# Changing an antibody Fv against acyl carrier protein AcpXL

The target, bacterial acyl carrier protein AcpXL: MAQQVEPQVLALLERYNPKKIEVTRETALGDDLNIDSVAAMDVVMEIEDMFEIDVPINQVADLRTVGDLVDLVRRQVEKD

The starting Fv: VH: EVQLVESGGGLVQPGGSLRLSCAASGFTFSDYAMVWVRQAPGKGLEWVAFIYLDGSNTYYADTMKGRFTISRDNSKNTLYLQMNSLRAEDTAVYYCTRSDYTSFYLDVWGQGTLVTVSS VL: DIQMTQSPSSLSASVGDRVTITCSASSSVGRVYWYQQKPGKSPKPWIYRTSKLQSGVPSRFSGSGSGTDFTLTISSLQPEDFATYYCQHRNYSSLTFGQGTKVEIK

This is the structural model for those sequences.
């Protein structure tokens, strides 16, 4: 399950990619996908439901890139 | 013990103003988004406003915009609702509530404070 | 904004009956929450993330649904389940309750 985290997160982020840019781990959530720290709450709720995990809201503020998000999700999945 | 205690409700004339307070205890207040919800007598629950952790982001129901202001003082563990230009339809019990840290449902509710707008 | 419409607005049922309350969203949502409120009391969290029971909620309660249609089910109604139930949706900038479903015991 941890090895499928990145593909699933990337697939979810396509709903937030109207400009159809290439999304990589280095893609900036704010600058490239227009997902600021507050709007990321919606992405986090989808992730929680997709992976059956809990994501503390205070860890969301530190996210800058898609890779940061993937790594956060991977850590939460591996705790369980 | 996690607690939310509202205060500041009362009788006020139409066009008047009132400031509600909610004292929080038993948890790290600054880690939680906070919400005001109201309920008119015999009616359902209606969201008023919510405010994010550091107070920099606030959101309001459309019917409240321009008249109500949500704020927080994290050093005093207190949530506020400033209500201006009050109308009879603002008569309700106002609840202070906390948004859960991970799942974001309203997990803790105060007892509410009654606001009555009447001449 | 997403609107949440509950059905029915009220119902009466006998102890032991299976009760189902529905909540319909005006457009697709990822999850809903449910609250129980008894007369004269503050609402209580009841079901979160569509199907997860809050601590202390009896196992006769369940939640399900996806997209626009969600349900709260009581498998065998008990006298203490007399209350009004509200569904709720939120996103980062708004929060919406259904109008409520009052459950009365015959």
């Amino acid at each position: 399950m941890a090895q499928q985290v990145e593909p699933q997160v990337l697939a979810l982020l396509e709903r937030y990619n109207p400009k159809k840019i290439e999304v990589t781990r280095e893609t900036a959530l704010g600058d490239d996908l227009n997902i600021d720290s507050v709007a990321a709450m919606d992405v986090v709720m989808e992730i929680e439901d997709m992976f059956e995990i809990d994501v503390p809201i205070n860890q969301v503020a530190d996210l800058r890139t898609v890779g940061d998000l993937v790594d956060l999700v991977r850590r939460q999945v591996e705790k369980d | 013990e996690v607690q939310l205690v509202e205060s500041g409700g009362g009788l006020v004339q139409p066009g008047g103003s009132l400031r509600l307070s909610c004292a929080a205890s038993g948890f790290t207040f600054s880690d939680y988004a906070m919400v005001w919800v109201r309920q008119a007598p015999g009616k359902g629950l209606e969201w008023v406003a919510f405010i994010y952790l550091d107070g920099s982001n606030t959101y309001y129901a459309d019917t409240m915009k321009g008249r109500f202001t949500i704020s927080r003082d994290n050093s005093k563990n207190t949530l506020y609702l400033q209500m201006n230009s009050l109308r009879a339809e603002d008569t309700a019990v106002y609840y202070c509530t906390r948004s859960d840290y991970t799942s974001f449902y309203l997990d803790v509710w105060g007892q509410g404070t009654l606001v009555t707008v009447s001449s | 904004d997403i609107q949440m419409t509950q059905s029915p607005s009220s119902l009466s049922a006998s102890v032991g009956d299976r009760v189902t309350i529905t909540c319909s969203a005006s457009s697709s949502v990822g999850r809903v929450y449910w609250y129980q409120q008894k007369p004269g009391k503050s609402p209580k969290p009841w079901i979160y993330r569509t199907s997860k029971l809050q601590s202390g909620v009896p196992s006769r309660f369940s939640g399900s649904g996806s997209g626009t249609d969600f349900t709260l089910t009581i498998s065998s109604l008990q006298p203490e389940d007399f209350a009004t139930y509200y569904c709720q949706h939120r996103n980062y900038s708004s929060l919406t309750f259904g109008q409520g479903t009052k459950v009365e015991i015959k």

The site combines a hydrophobic patch (Val38, Met41, Val44, Met45, Ile57) with acidic residues (Asp42, Glu48, Asp49, Glu52, Asp54). A loop from Glu52 to Pro56 runs alongside. At the start, VH covers much of the patch and loop, while VL supplies basic side chains to the acids.

Every structure and binding effect here is a prediction from modelled interfaces, not a measurement. Numbering is sequential along each chain. Binder residues carry VH or VL, and all others belong to the target. Each trial is compared with the parent, the best design up to that point.

## VH Asn57 to Thr, VH Thr102 to Ile, VL Arg31 to Leu

Would this variant be predicted to engage the target better than the parent? No, the model strongly prefers the parent.

The variant finds no reliable pose. In the parent, VH Asn57 (CDR-H2) touches Val38, VH Thr102 (CDR-H3) lies along Asp54 to Pro56, and VL Arg31 (CDR-L1) forms salt bridges with Glu48 and Asp49. Leucine cannot pair with acids, which may contribute. The starting design stays.

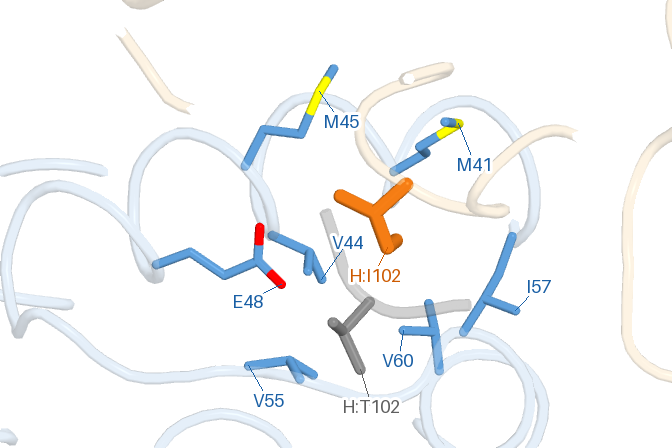
VH Thr102 to Ile, laid onto the parent's pose near Met41, Met45 and Val55, with the old side chain gray, the new one orange and target residues blue. Only one of the repeated predictions is pictured each time, with dashes for its possible hydrogen bonds; only those that persist from model to model count as bonds in the text.

## VH Asp100 to Phe, VH Tyr101 to Thr, VH Thr102 to Val

Hypothetically, would these CDR-H3 changes make binding worse or better? Better, by prediction.

The pose shifts. VH Asp100 has no steady contact, but VH Phe100 packs on Pro56 and takes over the backbone hydrogen bond to Ile57 from VH Tyr101. VH Thr101 rests on Asp54. VH Val102 reaches Met41, Val44, Met45, Glu48, Val55 and Ile57, and its backbone bonds to Val55. Exchanging a hydroxyl for a methyl plausibly suits this largely oily surface, though no change is tested alone.

Elsewhere, VH Asp31 gains a hydrogen bond to Asn58, while CDR-H2 lets go of Val38. All three changes carry forward into the new parent.

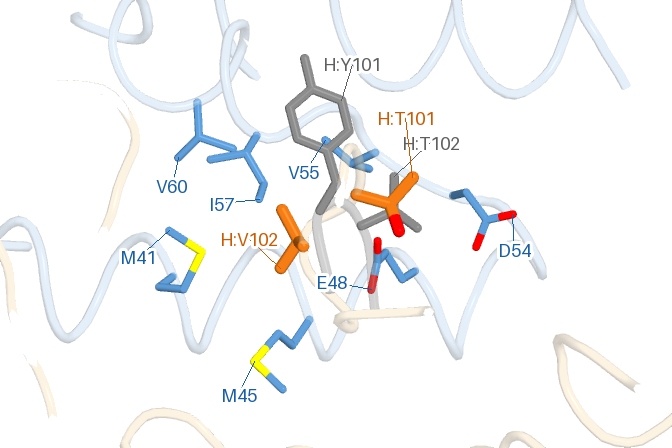
VH Thr102 to Val and VH Tyr101 to Thr, with Met41, Met45, Asp54, Val55 and Ile57.

## VH Tyr52 to Ser, VH Phe100 to Tyr, VL Arg49 to Leu

Is predicted binding lower or higher after these changes? Lower.

VH Ser52 (CDR-H2) loses the ring's packing on Met41. VL Leu49 (CDR-L2) still touches Asp54 but gives up arginine's salt bridges to Asp54 and Asp80 and its bond to the Glu52 backbone. VH Tyr100 keeps the old contacts, so the other two are likelier causes. The parent stays.

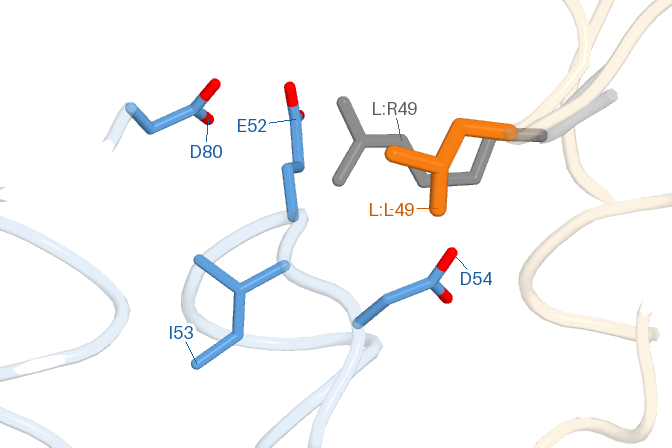
VL Arg49 to Leu, with Glu52, Ile53, Asp54 and Asp80.

## VH Asp31 to Glu, VL Arg31 to Tyr, VL Tyr92 to Arg

Do these changes hurt or help modelled binding? They hurt.

VL Arg31 bridges Asp49 and Asp54 and bonds to the backbone of Glu48 and Ile53, whereas tyrosine only grazes the target. The longer VH Glu31 (CDR-H1) loses the Asn58 hydrogen bond. VL Arg92 (CDR-L3) trades Met41 packing for a salt bridge with Asp42, apparently too little compensation. None is kept.

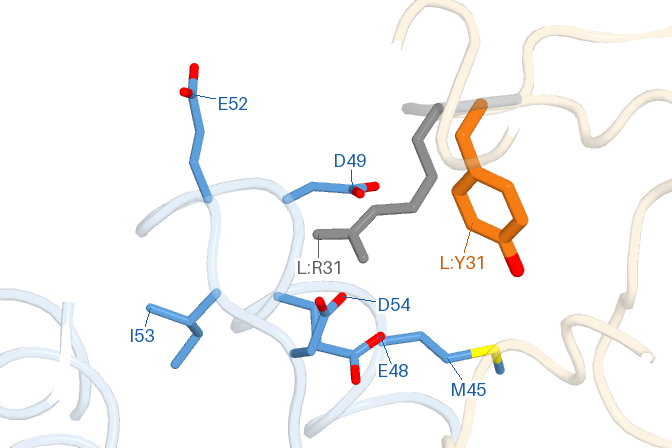
VL Arg31 to Tyr, with Glu48, Asp49, Ile53 and Asp54.

## VH Ala33 to Met, VH Leu53 to Val, VH Ser56 to Gly

Do these changes make the binder stickier in the model? No, it is predicted to be less sticky.

VH Met33 (CDR-H1) gains packing on Ile57, but VH Phe104 loses it. In CDR-H2, VH Leu53 covers Ile57 and Asn58, while the shorter valine only brushes Ile57, so reach may matter. VH position 56 has no steady contact either way. The parent stands.

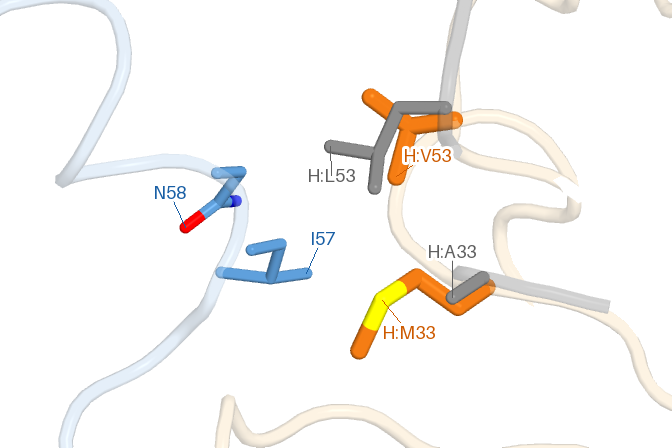
VH Leu53 to Val and VH Ala33 to Met, with Ile57 and Asn58.

## VH Leu53 to Asp, VH Ser99 to Glu, VH Val102 to Asn

Would the model favor this variant over the parent? No, the parent is predicted to bind far better.

No dependable pose emerges. Two nonpolar side chains that pack on Ile57 become polar, and VH Ser99 (CDR-H3), which skims the same residue, becomes charged. Burying such groups is probably costly, as is adding negative charge against an acidic target. All three are dropped.

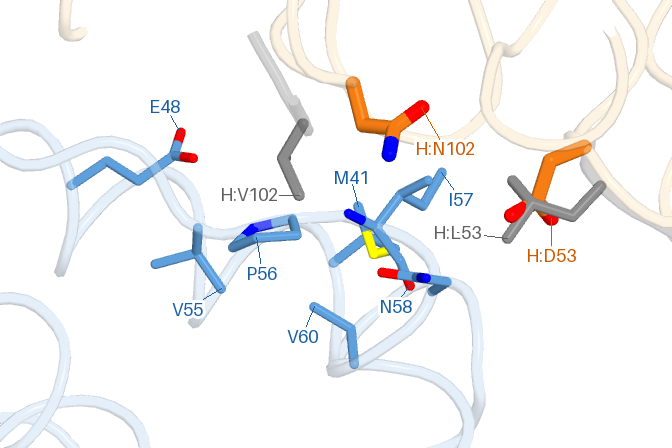
VH Val102 to Asn and VH Leu53 to Asp, with Met41, Val55, Ile57 and Asn58.

## VH Leu53 to Val, VH Ser103 to Asn, VL Gly30 to Tyr

Would this combination be expected to bind worse or better? Worse.

Two light contacts give way to hydrogen bonds, from VH Asn103 (CDR-H3) to Glu48 and from VL Tyr30 (CDR-L1) to Glu46. However, VH Val53 again misses leucine's packing on Ile57, VH Val102 loses its Val55 packing, and VL Arg49 loses Asp80. The new bonds seem not to offset these losses, and the parent remains.

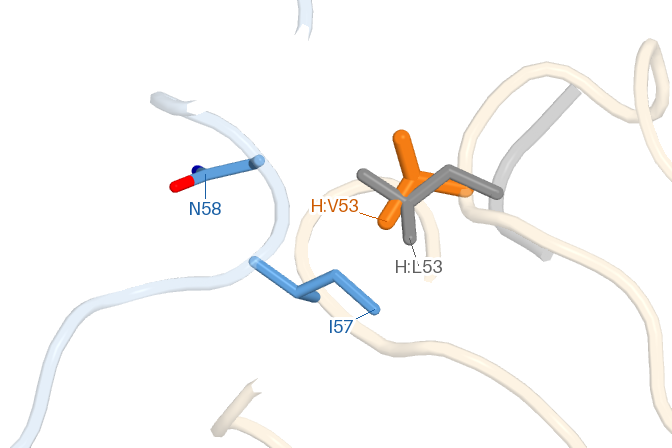
VH Leu53 to Val, with Ile57 and Asn58.

## VH Thr101 to Val, VL Arg49 to Asn

Is computed binding lower or higher with this pair? Much lower.

The model cannot place the variant with confidence. Both original residues contact Asp54. Valine removes a hydroxyl near that acid, and asparagine lacks arginine's length and charge, so a poorer match to Asp54 is a possible explanation. Neither is kept.

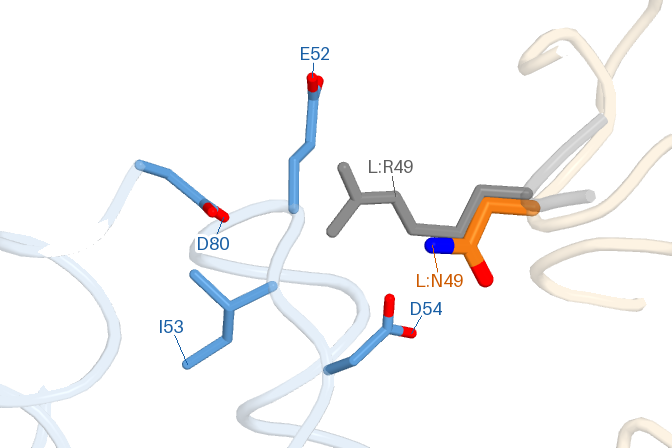
VL Arg49 to Asn, laid onto the parent's pose, with Glu52, Ile53, Asp54 and Asp80.

## VH Phe100 to Asp, VH Thr101 to Tyr, VL Gln54 to Glu

Do these changes hurt or help, by prediction? They hurt.

Two starting residues return while VH Val102 remains. VH Asp100 keeps the backbone bond to Ile57 but loses the Pro56 packing, although VH Tyr101 spreads over Asp54, Val55 and Pro56. This suggests that the earlier gain involves more than the valine. VL position 54 (CDR-L2) makes no steady contact, but its added charge clouds the comparison. The parent stays.

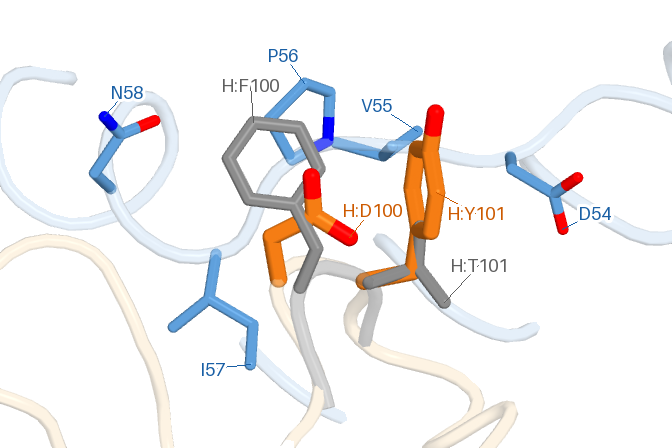
VH Thr101 to Tyr and VH Phe100 to Asp, with Asp54, Val55, Pro56 and Ile57.

## VH Asn57 to Ile, VL Tyr92 to Ser

Does this pair make the binder stickier in the model? Yes, it is predicted to be stickier.

VH Asn57 has no steady contact in the parent, while VH Ile57 packs on Val38, a natural nonpolar match. VL Ser92 gives up tyrosine's packing on Val38 and Met41 and hydrogen-bonds to Asp42. VH Tyr52 regains target Ile57 as VH Phe104 loses it, and VH Ser103 bonds to Glu48. The credit cannot be divided, and both changes enter the new parent.

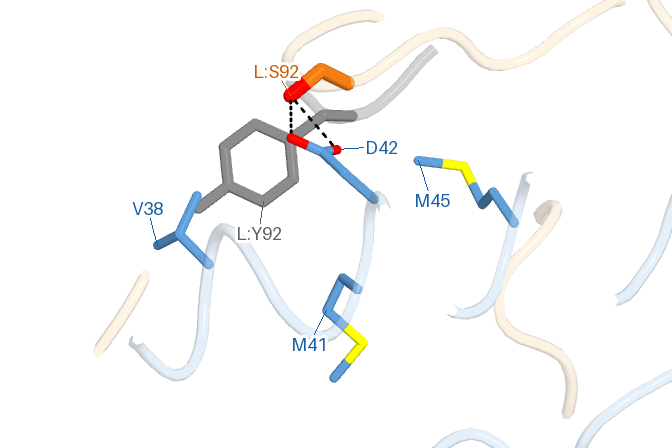
VL Tyr92 to Ser, with Val38, Met41, Asp42 and Met45.

## VH Asp31 to Gly, VH Leu53 to Lys

Would this variant be preferred to the parent for predicted binding? No, the parent wins by a wide margin.

Glycine has no side chain to bond to Asn58 or pack on it. VH Lys53 only grazes Asn58 and Ala61, abandoning leucine's hold on Ile57, and VL Ser92 loses its Asp42 bond. Even on an acidic target, positive charge seems a poor substitute for nonpolar packing. Both are discarded.

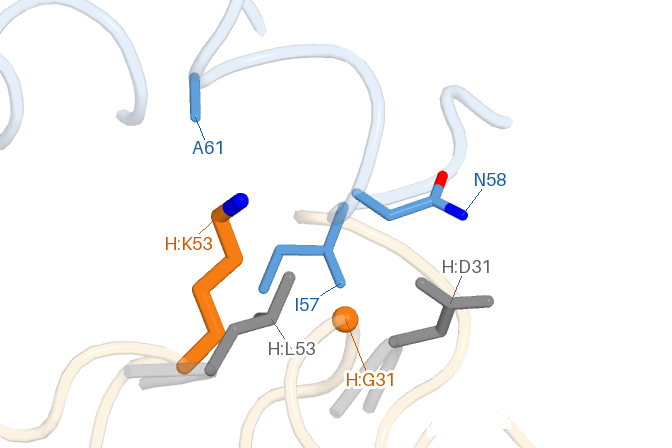
VH Leu53 to Lys and VH Asp31 to Gly, with Ile57, Asn58 and Ala61.

## VH Tyr52 to Trp, VH Tyr59 to Leu, VH Ser103 to Asn

Hypothetically, would these make binding worse or better? The prediction is worse.

VH Trp52 keeps Met41 and Ile57 and adds Val60 and Ala61. VH Leu59 (CDR-H2) loses a faint contact with Val38, and VH Asn103 bonds to Glu48 as serine does. Meanwhile, VH Asp31 loses its Asn58 bond, VH Val102 its Val55 backbone bond, and VL Arg31 its Glu48 salt bridge. The larger ring may unsettle the fit. The parent is retained.

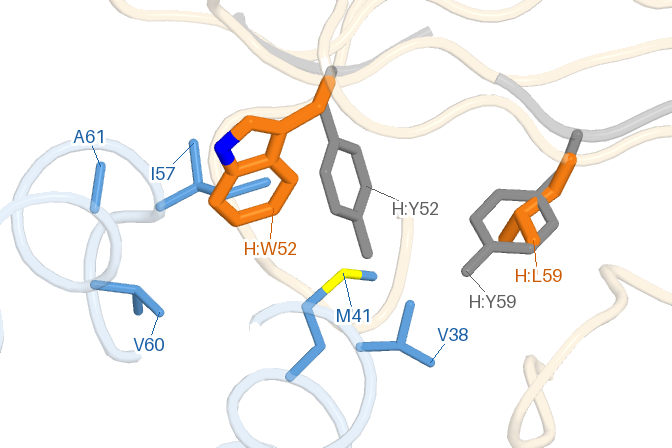
VH Tyr52 to Trp and VH Tyr59 to Leu, with Val38, Met41, Ile57, Val60 and Ala61.

## VL Arg31 to Ser, VL Arg49 to Tyr

Is modelled binding lower or higher afterward? Far lower.

VL Ser31 merely brushes Asp49, where arginine bridges Glu48, Asp49 and Asp54. VL Tyr49 packs on Glu52 and Ile53 and bonds to the Ile53 backbone, but loses the Asp54 salt bridge. Leaving this acidic cluster without either positive partner probably explains the drop. The parent keeps both arginines.

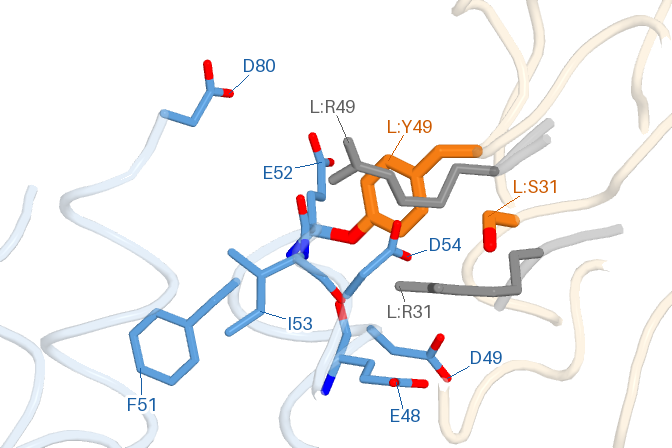
VL Arg49 to Tyr and VL Arg31 to Ser, with Glu48, Asp49, Glu52, Ile53 and Asp54.

## VL Tyr33 to Trp, VL Arg49 to Phe

Are these changes expected to hurt or help binding? To hurt.

Either ring at VL position 33 (CDR-L1) only skims Asp54. VL Phe49 packs on Glu52, Ile53 and Asp54 just as arginine does, but without the salt bridge, suggesting that the charge itself matters. Hydrogen bonds to Glu48 and Asp42 also disappear elsewhere. The parent stands.

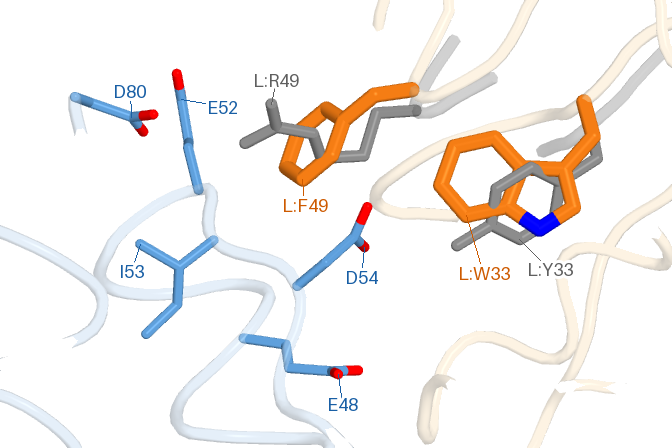
VL Arg49 to Phe and VL Tyr33 to Trp, with Glu52, Ile53 and Asp54.

## VH Tyr52 to Arg, VH Ile57 to Leu, VL Ser92 to Thr

Do these changes make the binder stickier by prediction? No, much less sticky.

VH Arg52 keeps Met41 but loses target Ile57, and brings charge to the hydrophobic patch. VH Leu57 loses Val38, hinting that side-chain shape counts there. VL Thr92 preserves the Asp42 bond and adds packing, so the CDR-H2 changes look more responsible. None carries forward.

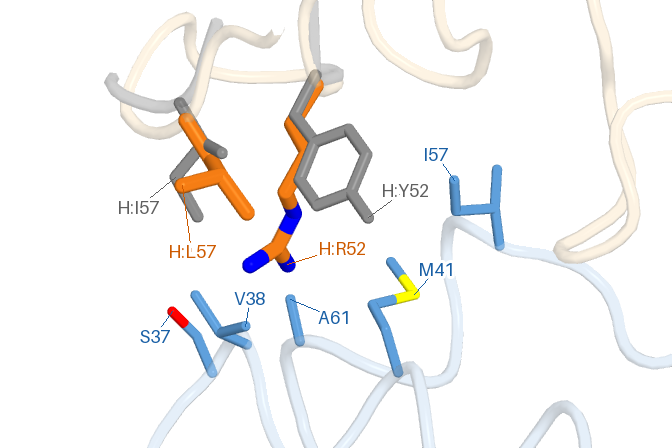
VH Tyr52 to Arg and VH Ile57 to Leu, with Val38, Met41 and target Ile57.

## VH Val102 to Ser, VH Ser103 to Asp, VL Ser92 to Arg

Would the model prefer this variant to the parent? No, it predicts far weaker binding.

VH Ser102 bonds to Glu48 but forfeits valine's hydrophobic packing and its Val55 backbone bond. VH Asp103 replaces a hydrogen bond to Glu48 with a negative charge near Glu48 and Asp54, which should repel. VL Arg92 again forms a salt bridge with Asp42 without rescuing the variant. The parent stays.

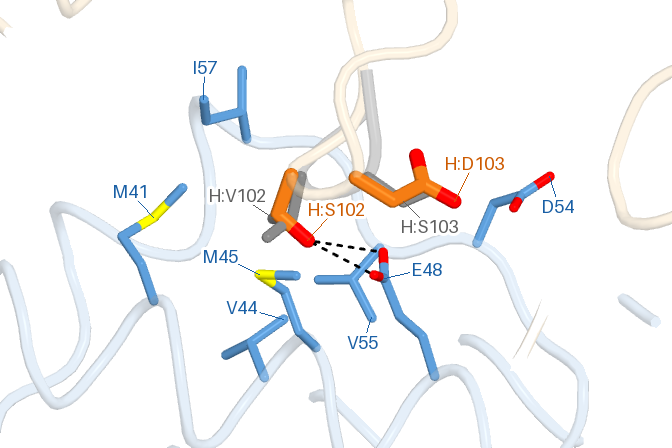
VH Val102 to Ser and VH Ser103 to Asp, with Met41, Met45, Glu48, Asp54 and Val55.

## VH Phe104 to Lys, VL Tyr48 to Ile, VL Arg90 to Phe

Would these changes leave computed binding worse or better? Much worse.

Direct contacts explain little. VH position 104 (CDR-H3) and VL position 48 (framework) touch the target only lightly before and after, and VL position 90 (CDR-L3) still packs on Met45. The original residues may support neighboring loops, since VH Asp31 loses its Asn58 bond and VL Arg31 its links to Ile53 and Asp54. The parent is retained.

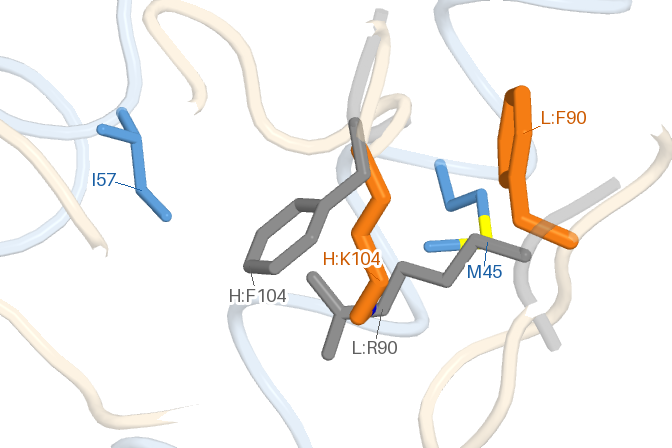
VL Arg90 to Phe and VH Phe104 to Lys, with Met45 and Ile57.

## The final design

The best design overall: VH: EVQLVESGGGLVQPGGSLRLSCAASGFTFSDYAMVWVRQAPGKGLEWVAFIYLDGSITYYADTMKGRFTISRDNSKNTLYLQMNSLRAEDTAVYYCTRSFTVSFYLDVWGQGTLVTVSS VL: DIQMTQSPSSLSASVGDRVTITCSASSSVGRVYWYQQKPGKSPKPWIYRTSKLQSGVPSRFSGSGSGTDFTLTISSLQPEDFATYYCQHRNSSSLTFGQGTKVEIK

It carries VH Asn57 to Ile, VH Asp100 to Phe, VH Tyr101 to Thr, VH Thr102 to Val and VL Tyr92 to Ser. It is predicted to bind far better than the start, with a confidently modelled interface.

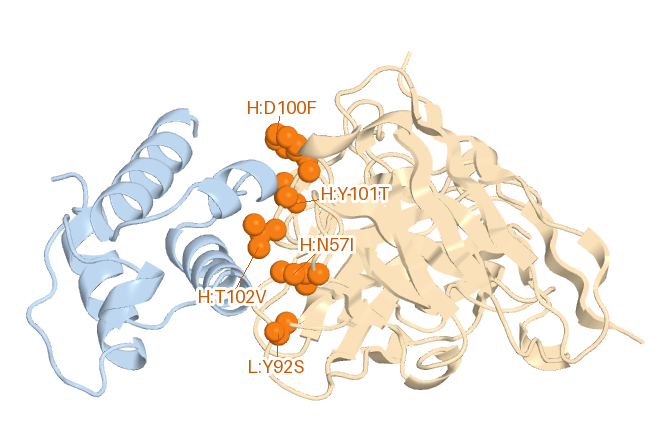
The whole final complex, with the target pale blue, the binder pale orange and side chains that differ from the start as orange spheres.

## What this target wants

Over the hydrophobic patch, the predictions favor well-fitted nonpolar and aromatic side chains: VH Val102 among Met41, Val44 and Met45, VH Phe100 on Pro56, VH Tyr52 and VH Leu53 on target Ile57, and VH Ile57 on Val38. CDR-H3 also makes backbone hydrogen bonds to Val55 and Ile57.

At the acidic cluster, they favor arginine at VL positions 31 and 49, since every variant replacing either fares worse. Small polar side chains complete the interface, with VH Asp31 at Asn58, VH Thr101 at Asp54, VH Ser103 at Glu48 and VL Ser92 at Asp42.

The predictions disfavor polar or charged replacements over the patch, acids facing Glu48 and Asp54, and added bulk or new bonds that cost established contacts. Because every trial combines changes, these preferences are inferences from the pattern across trials.